# A minibinder for nucleoid-associated protein HY679_04980

The target is nucleoid-associated protein HY679_04980 from Chloroflexota.

Target sequence: MARGRGPRMPGNPGGGGGNLMAKLAKAQEEMAKTQEALAHERVQVSAGGGAVTVVISGAQRVQSVTVSPELLASGDAEMVGDILVAAINEAIEKSQILAAERLQAVTGGLGLPGM

Starting binder: SNFNLFVFLFFVKIVIKIAREELEKEVKKRLKEDGEDSDEEIEELPKEDYEAFLYRIKRMYKRLKRNQ

A model of the two together, with the target as the first chain:
């Protein structure tokens, strides 16, 4: 029979929550799941009255940047750059807030309020 | 990336919290078994338990880094 537990030896899978090793294994599992889920979550941010739209993941990976044809036709490269900076910085901030919220929820699921 | 470090540091906080709560539970249990629910003193946790805890954190960190 294969030993399917890997290098760790968590407590009984059906055991109570008093086992330190079982609690640590659960925490590792929940953190890995949350980190993976964040990579697939999306946040959309717009700036310049909708002229620029940025989509960013919960893991702070920019997915797309869309610039309106009207803004491109303006011929004002400095304004385009300013709007891009504003949109990207806001996207990063909202991605950080989302990740913090998801990670904090892990502590609730593990019975660790107040973290 | 800064994101991976942030996630790792958050995990370390969770591990420390779990270990502290387990150790506090064991201390209270031993004080109660002595027949004194004593305020005598809450001593620092035994050094051996702390070292075992640190070894577990090290192993978990290596696994997390390898799986990333």

All structures and effects described here are computed predictions of the binding interface, not measurements.

## The target's tail and Leu24

Trial 1, Glu21Lys, is predicted to bind more weakly than the starting design, our first baseline. Binder Glu21, on the first helix, only grazes Leu112 in the target's tail. With lysine there, the complex cannot be modelled reliably, so the contacts offer no explanation.

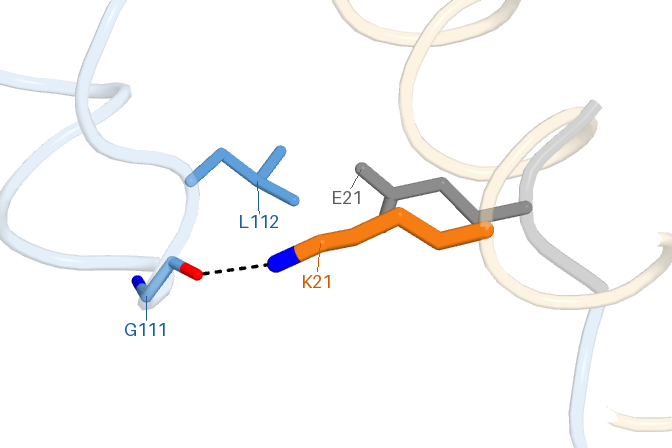
Glu21Lys near target Gly111 and Leu112, with the old side chain gray, the new one orange and target residues blue. Each close-up shows one of several predicted models, with close polar atoms joined by dashes; a bond that most other predictions lack is treated as absent in the text.

Trial 2 introduces Arg56Ile, and predicted binding tightens. On the second helix, arginine only skims target Met21 and Leu24, whereas isoleucine rests against Leu24 and Gln28. Binder Asp49 also gains contact with target Leu20. A compact hydrocarbon probably suits this leucine-rich surface better than a long, charged chain. Ile56 joins the baseline.

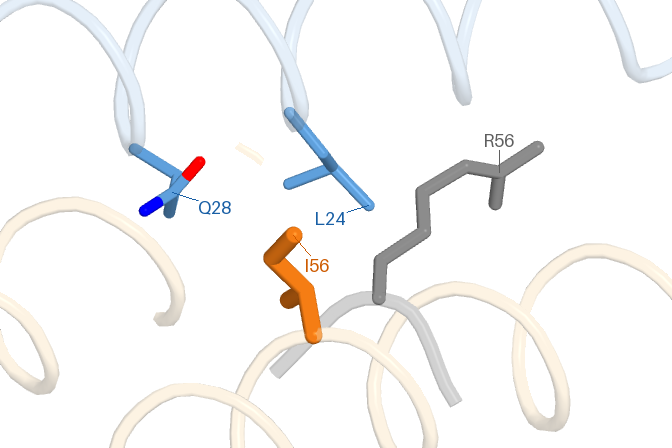
Arg56Ile beside target Leu24 and Gln28, with the old binder laid onto the new pose.

## The Met31 patch and the surrounding rim

Trial 3, Ile14Leu + Ala52Glu + Met60Phe, is expected to bind more weakly. Leu14 keeps target Met31, Thr107 and Leu110 but trades Met115 for Ala27. Glu52 lies against target Met21, and position 60 switches from Gln28 to Met31. Elsewhere, binder Asn4 loses its hydrogen bond to target Gln35, and binder Phe10 loses Thr107. No single mutation can be blamed.

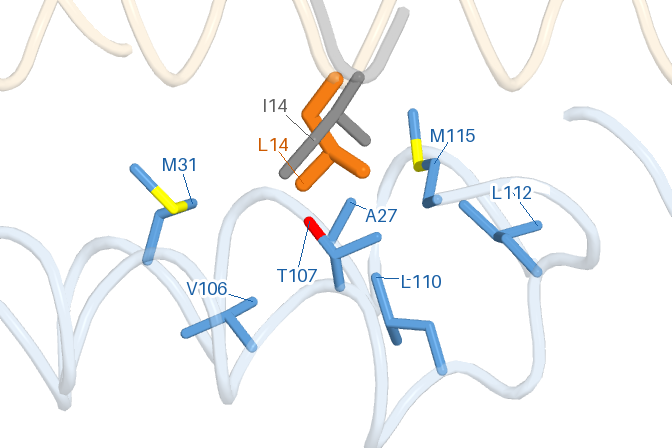
Ile14Leu among target Ala27, Met31, Thr107, Leu110 and Met115.

In trial 4, Phe10Glu + Asp49Phe + Ile56Thr weakens predicted binding. Binder Phe10 spans target Met31, Leu103, Gln104 and Thr107, while glutamate retains only Leu103. Thr56 lets go of target Gln28, and the binder repositions. Phe49 adds target Gly16, but that plausibly cannot repay making two hydrophobic interface residues polar.

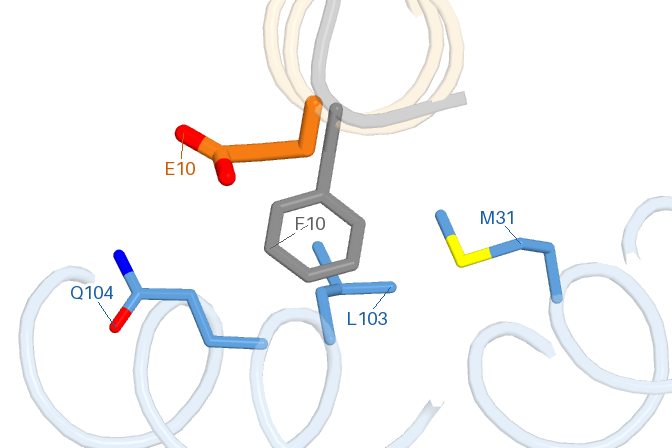
Phe10Glu near target Met31, Leu103 and Gln104, with the old binder overlaid on the new pose.

Trial 5, Tyr55Ile, is predicted to bind about as well as the baseline. Tyrosine leans on target Met21, while isoleucine finds no lasting partner, and binder Ile56 slips off target Gln28. These contacts appear dispensable, though the mutation is not kept.

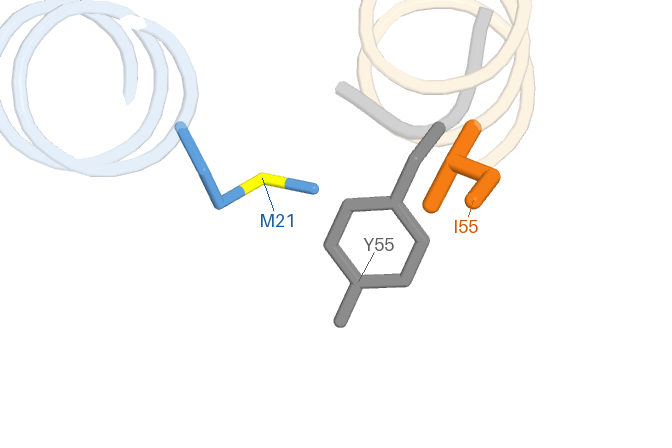
Tyr55Ile near target Met21.

With Phe6Met + Glu22Lys + Lys25Gln, trial 6 also leaves predicted binding essentially unchanged. Met6 only brushes target Ala99 and Leu103, where phenylalanine sat firmly on Leu103, and Lys22 gives up target Leu20. Gln25 removes a positive charge close to target Lys23, and binder Val7 reaches Leu103. Gains and losses may cancel, and the baseline stands.

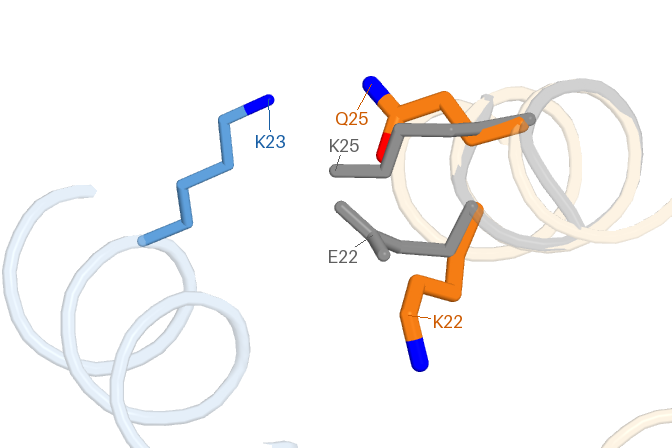
Glu22Lys and Lys25Gln near target Lys23, with the old binder superimposed on the new pose.

Trial 7, Ile14Arg, is predicted to bind far more weakly. Binder Ile14 nestles among target Met31, Thr107, Leu110 and Met115, and arginine yields no dependable model of the complex. Burying a large charged group in this mostly nonpolar pocket is the likely problem.

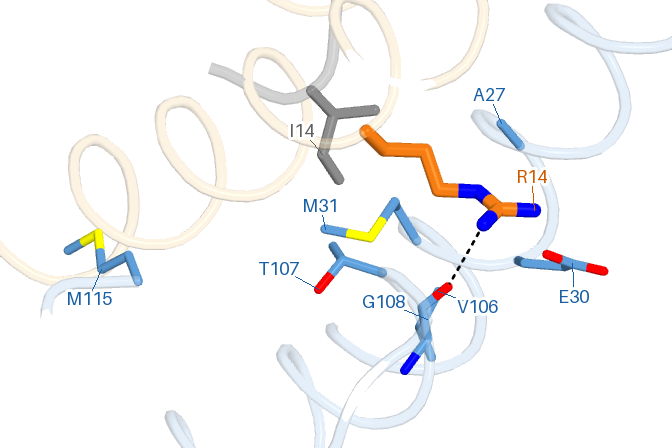
Ile14Arg with target Ala27, Glu30, Met31, Thr107 and Met115.

## The second helix and its partners on the first

For trial 8, Glu48Leu + Phe53Trp + Ile56Phe, the prediction is weaker binding. Position 48 stays clear of the target in both forms. Trp53 loses the contacts phenylalanine made with target Leu20 and Leu24, Phe56 keeps only Leu24, and the binder sits differently. Two enlarged side chains may crowd this surface, though neither is tested alone.

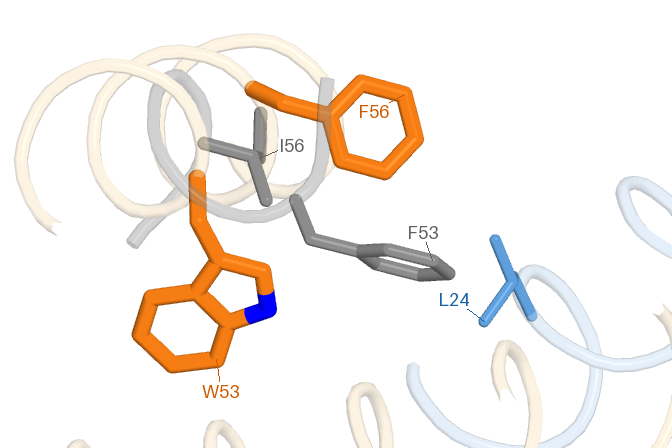
Ile56Phe and Phe53Trp around target Leu24, with the old binder laid onto the new pose.

Trial 9 combines Phe10Tyr + Phe53Arg + Ile56Val, and predicted binding falls sharply. No trustworthy arrangement emerges, so only the old contacts can guide us. The mutations bring a hydroxyl to the patch around target Met31 and Leu103, a charge to Leu20 and Leu24, and a shorter side chain to Leu24 and Gln28. Any could contribute.

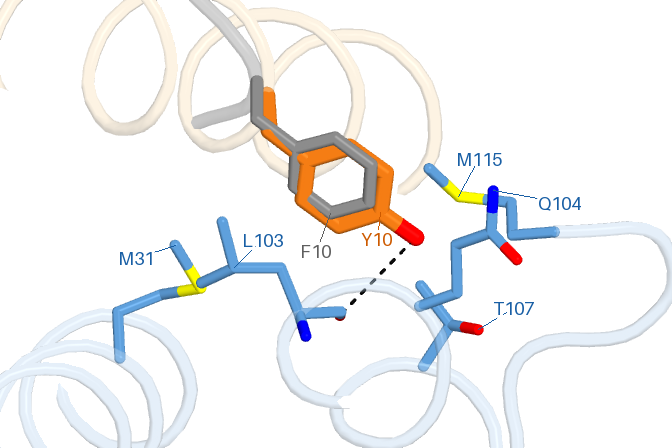
Phe10Tyr with target Met31, Leu103, Gln104, Thr107 and Met115.

Trial 10, Glu21Gln + Glu48Asp + Tyr55Ile, makes little difference to predicted binding. Gln21, like glutamate, just grazes the target's tail, Asp48 has no stable partner, and Ile55 again releases target Met21. Binder Phe53 loses target Leu20 and Leu24, while binder Met60 picks up Met21 and Leu24. This face seems able to redistribute its contacts. The baseline is retained.

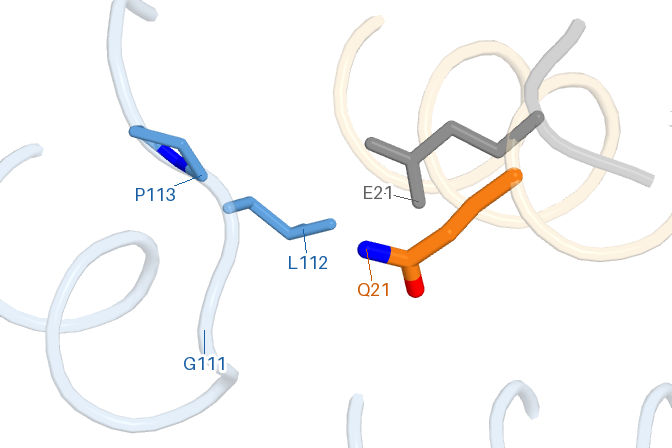
Glu21Gln beside target Gly111, Leu112 and Pro113.

Trial 11, Ile14Leu + Glu21Lys + Arg63Tyr, is predicted to bind more tightly. Leu14 holds target Met31, Leu110 and Met115 but not Thr107, and Lys21 now settles against Leu112. Where Arg63 skimmed target Gln28 and Ala32, tyrosine lies against Ala32 and hydrogen-bonds to its backbone and to Gln35. Binder Met60 and Leu64 also gain target Met31 and Gln35, respectively.

Tyr63 is a tempting explanation, since the other two mutations appeared in designs with weaker predicted binding, but nothing isolates it. All three enter the baseline.

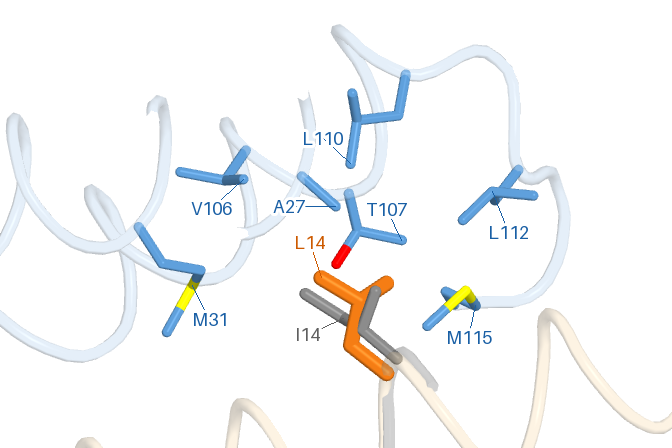
Ile14Leu surrounded by target Ala27, Met31, Thr107, Leu110, Leu112 and Met115.

## The ends and flanks of the interface

In trial 12, Phe6Arg weakens predicted binding greatly. Phenylalanine covers target Leu103, whereas arginine leaves it and makes only glancing contact with Gln96. The binder moves, and its Tyr63 loses the hydrogen bond to target Gln35. Since methionine was tolerated here in trial 6, the need is probably for hydrophobic character more than for a ring.

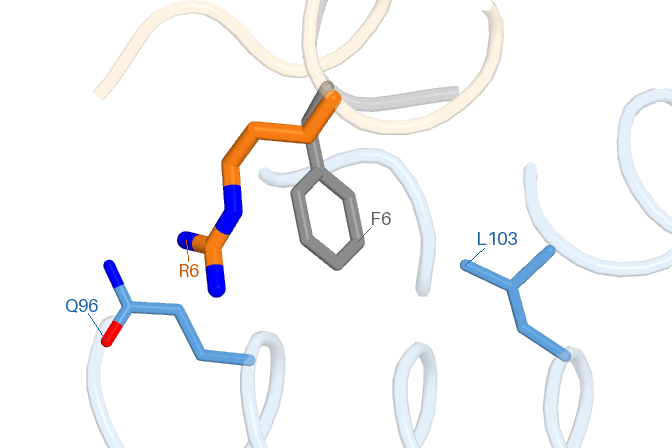
Phe6Arg near target Gln96 and Leu103.

Trial 13, Phe53Val, is expected to bind more tightly. Phenylalanine contacts target Leu20 and Leu24, while valine scarcely reaches Leu24. The gains lie elsewhere: binder Phe10 adds target Thr107 and Met115, and binder Glu22 meets target Lys23, although binder Arg59 loses a hydrogen bond to Gln28. Less bulk may let the helices seat better, which would also fit the trial containing tryptophan. Val53 is carried forward.

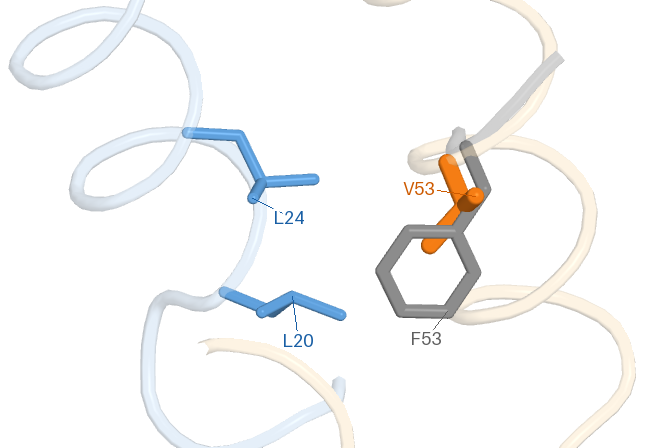
Phe53Val beside target Leu20 and Leu24.

Much weaker binding is predicted for trial 14, Phe11Met + Glu22Leu + Asp49Leu. In the baseline, binder Phe11 covers target Ala27, Gln28 and Met31, Glu22 forms a salt bridge with target Lys23, and both Glu22 and Asp49 touch target Leu20. The variant cannot be placed with confidence. Losing the central ring or the two acidic groups could be responsible.

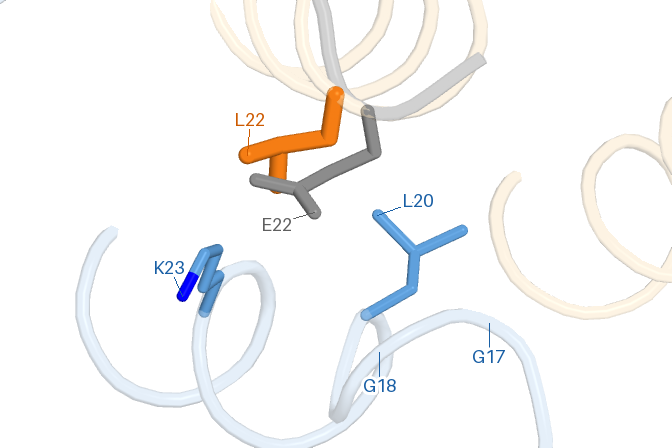
Glu22Leu near target Gly17, Gly18, Leu20 and Lys23, with the variant laid onto the earlier design's pose.

Trial 15, Asn67Gln, is neutral for predicted binding. Asparagine, near the binder's end, brushes target Gln35, and the longer glutamine also brushes Glu36. Such light contacts probably count for little, and Asn67 stays.

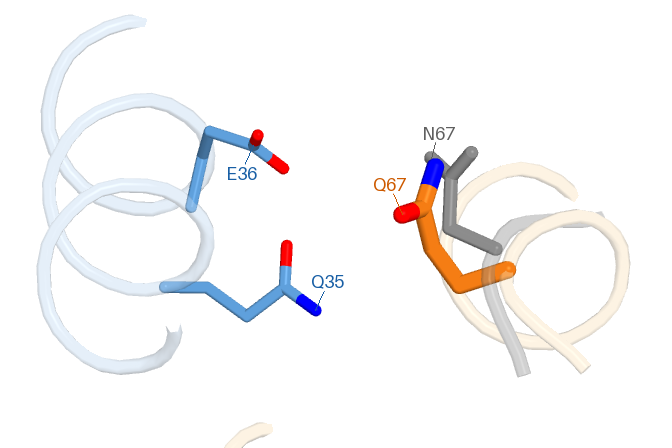
Asn67Gln near target Gln35 and Glu36.

After Lys17Arg in trial 16, predicted binding is about the same. Both side chains lie along target Met115, and arginine adds a hydrogen bond to the backbone of Leu112. A bond to a potentially mobile loop may barely offset the cost of displacing water. Lys17 remains.

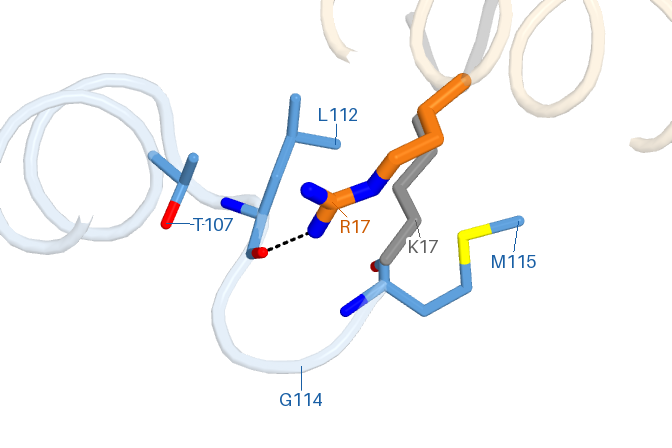
Lys17Arg with target Thr107, Leu112, Gly114 and Met115.

## The interface as a whole

The best design comes from trial 13 and carries Ile14Leu + Glu21Lys + Phe53Val + Arg56Ile + Arg63Tyr. It is predicted to bind far more tightly than the start, with a confidently modelled interface.

Final binder: SNFNLFVFLFFVKLVIKIARKELEKEVKKRLKEDGEDSDEEIEELPKEDYEAVLYIIKRMYKYLKRNQ

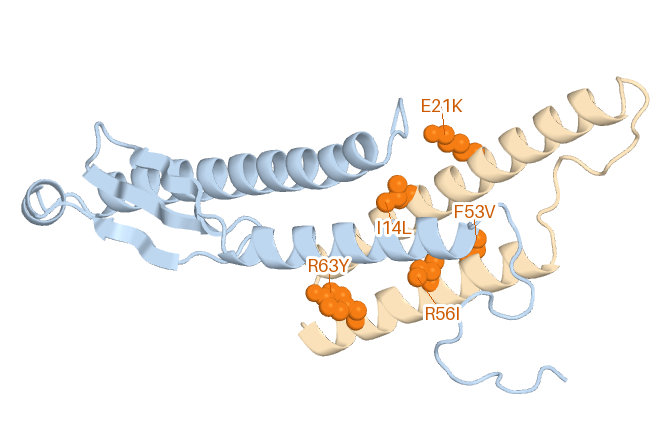
The final complex, with the target pale blue, the binder pale orange and side chains that differ from the start as orange spheres.

The predictions favor a hydrophobic stripe on the binder's first helix: Phe6 against target Leu103, Phe10 and Phe11 around Met31, and leucine or isoleucine at 14 toward Leu110 and Met115. On the second helix, they favor modest aliphatic side chains near target Leu24, namely Val53 and Ile56. Binder Tyr63 at target Ala32 and Gln35, and the salt bridge from binder Glu22 to target Lys23, look useful but are not tested alone. Binder positions 17, 55 and 67 tolerate the changes tried.

The clearest thing to avoid is arginine at binder positions 6 or 14. With less certainty, the predictions also discourage polar groups at 10, charge at 53 or 56, and large rings at those two positions.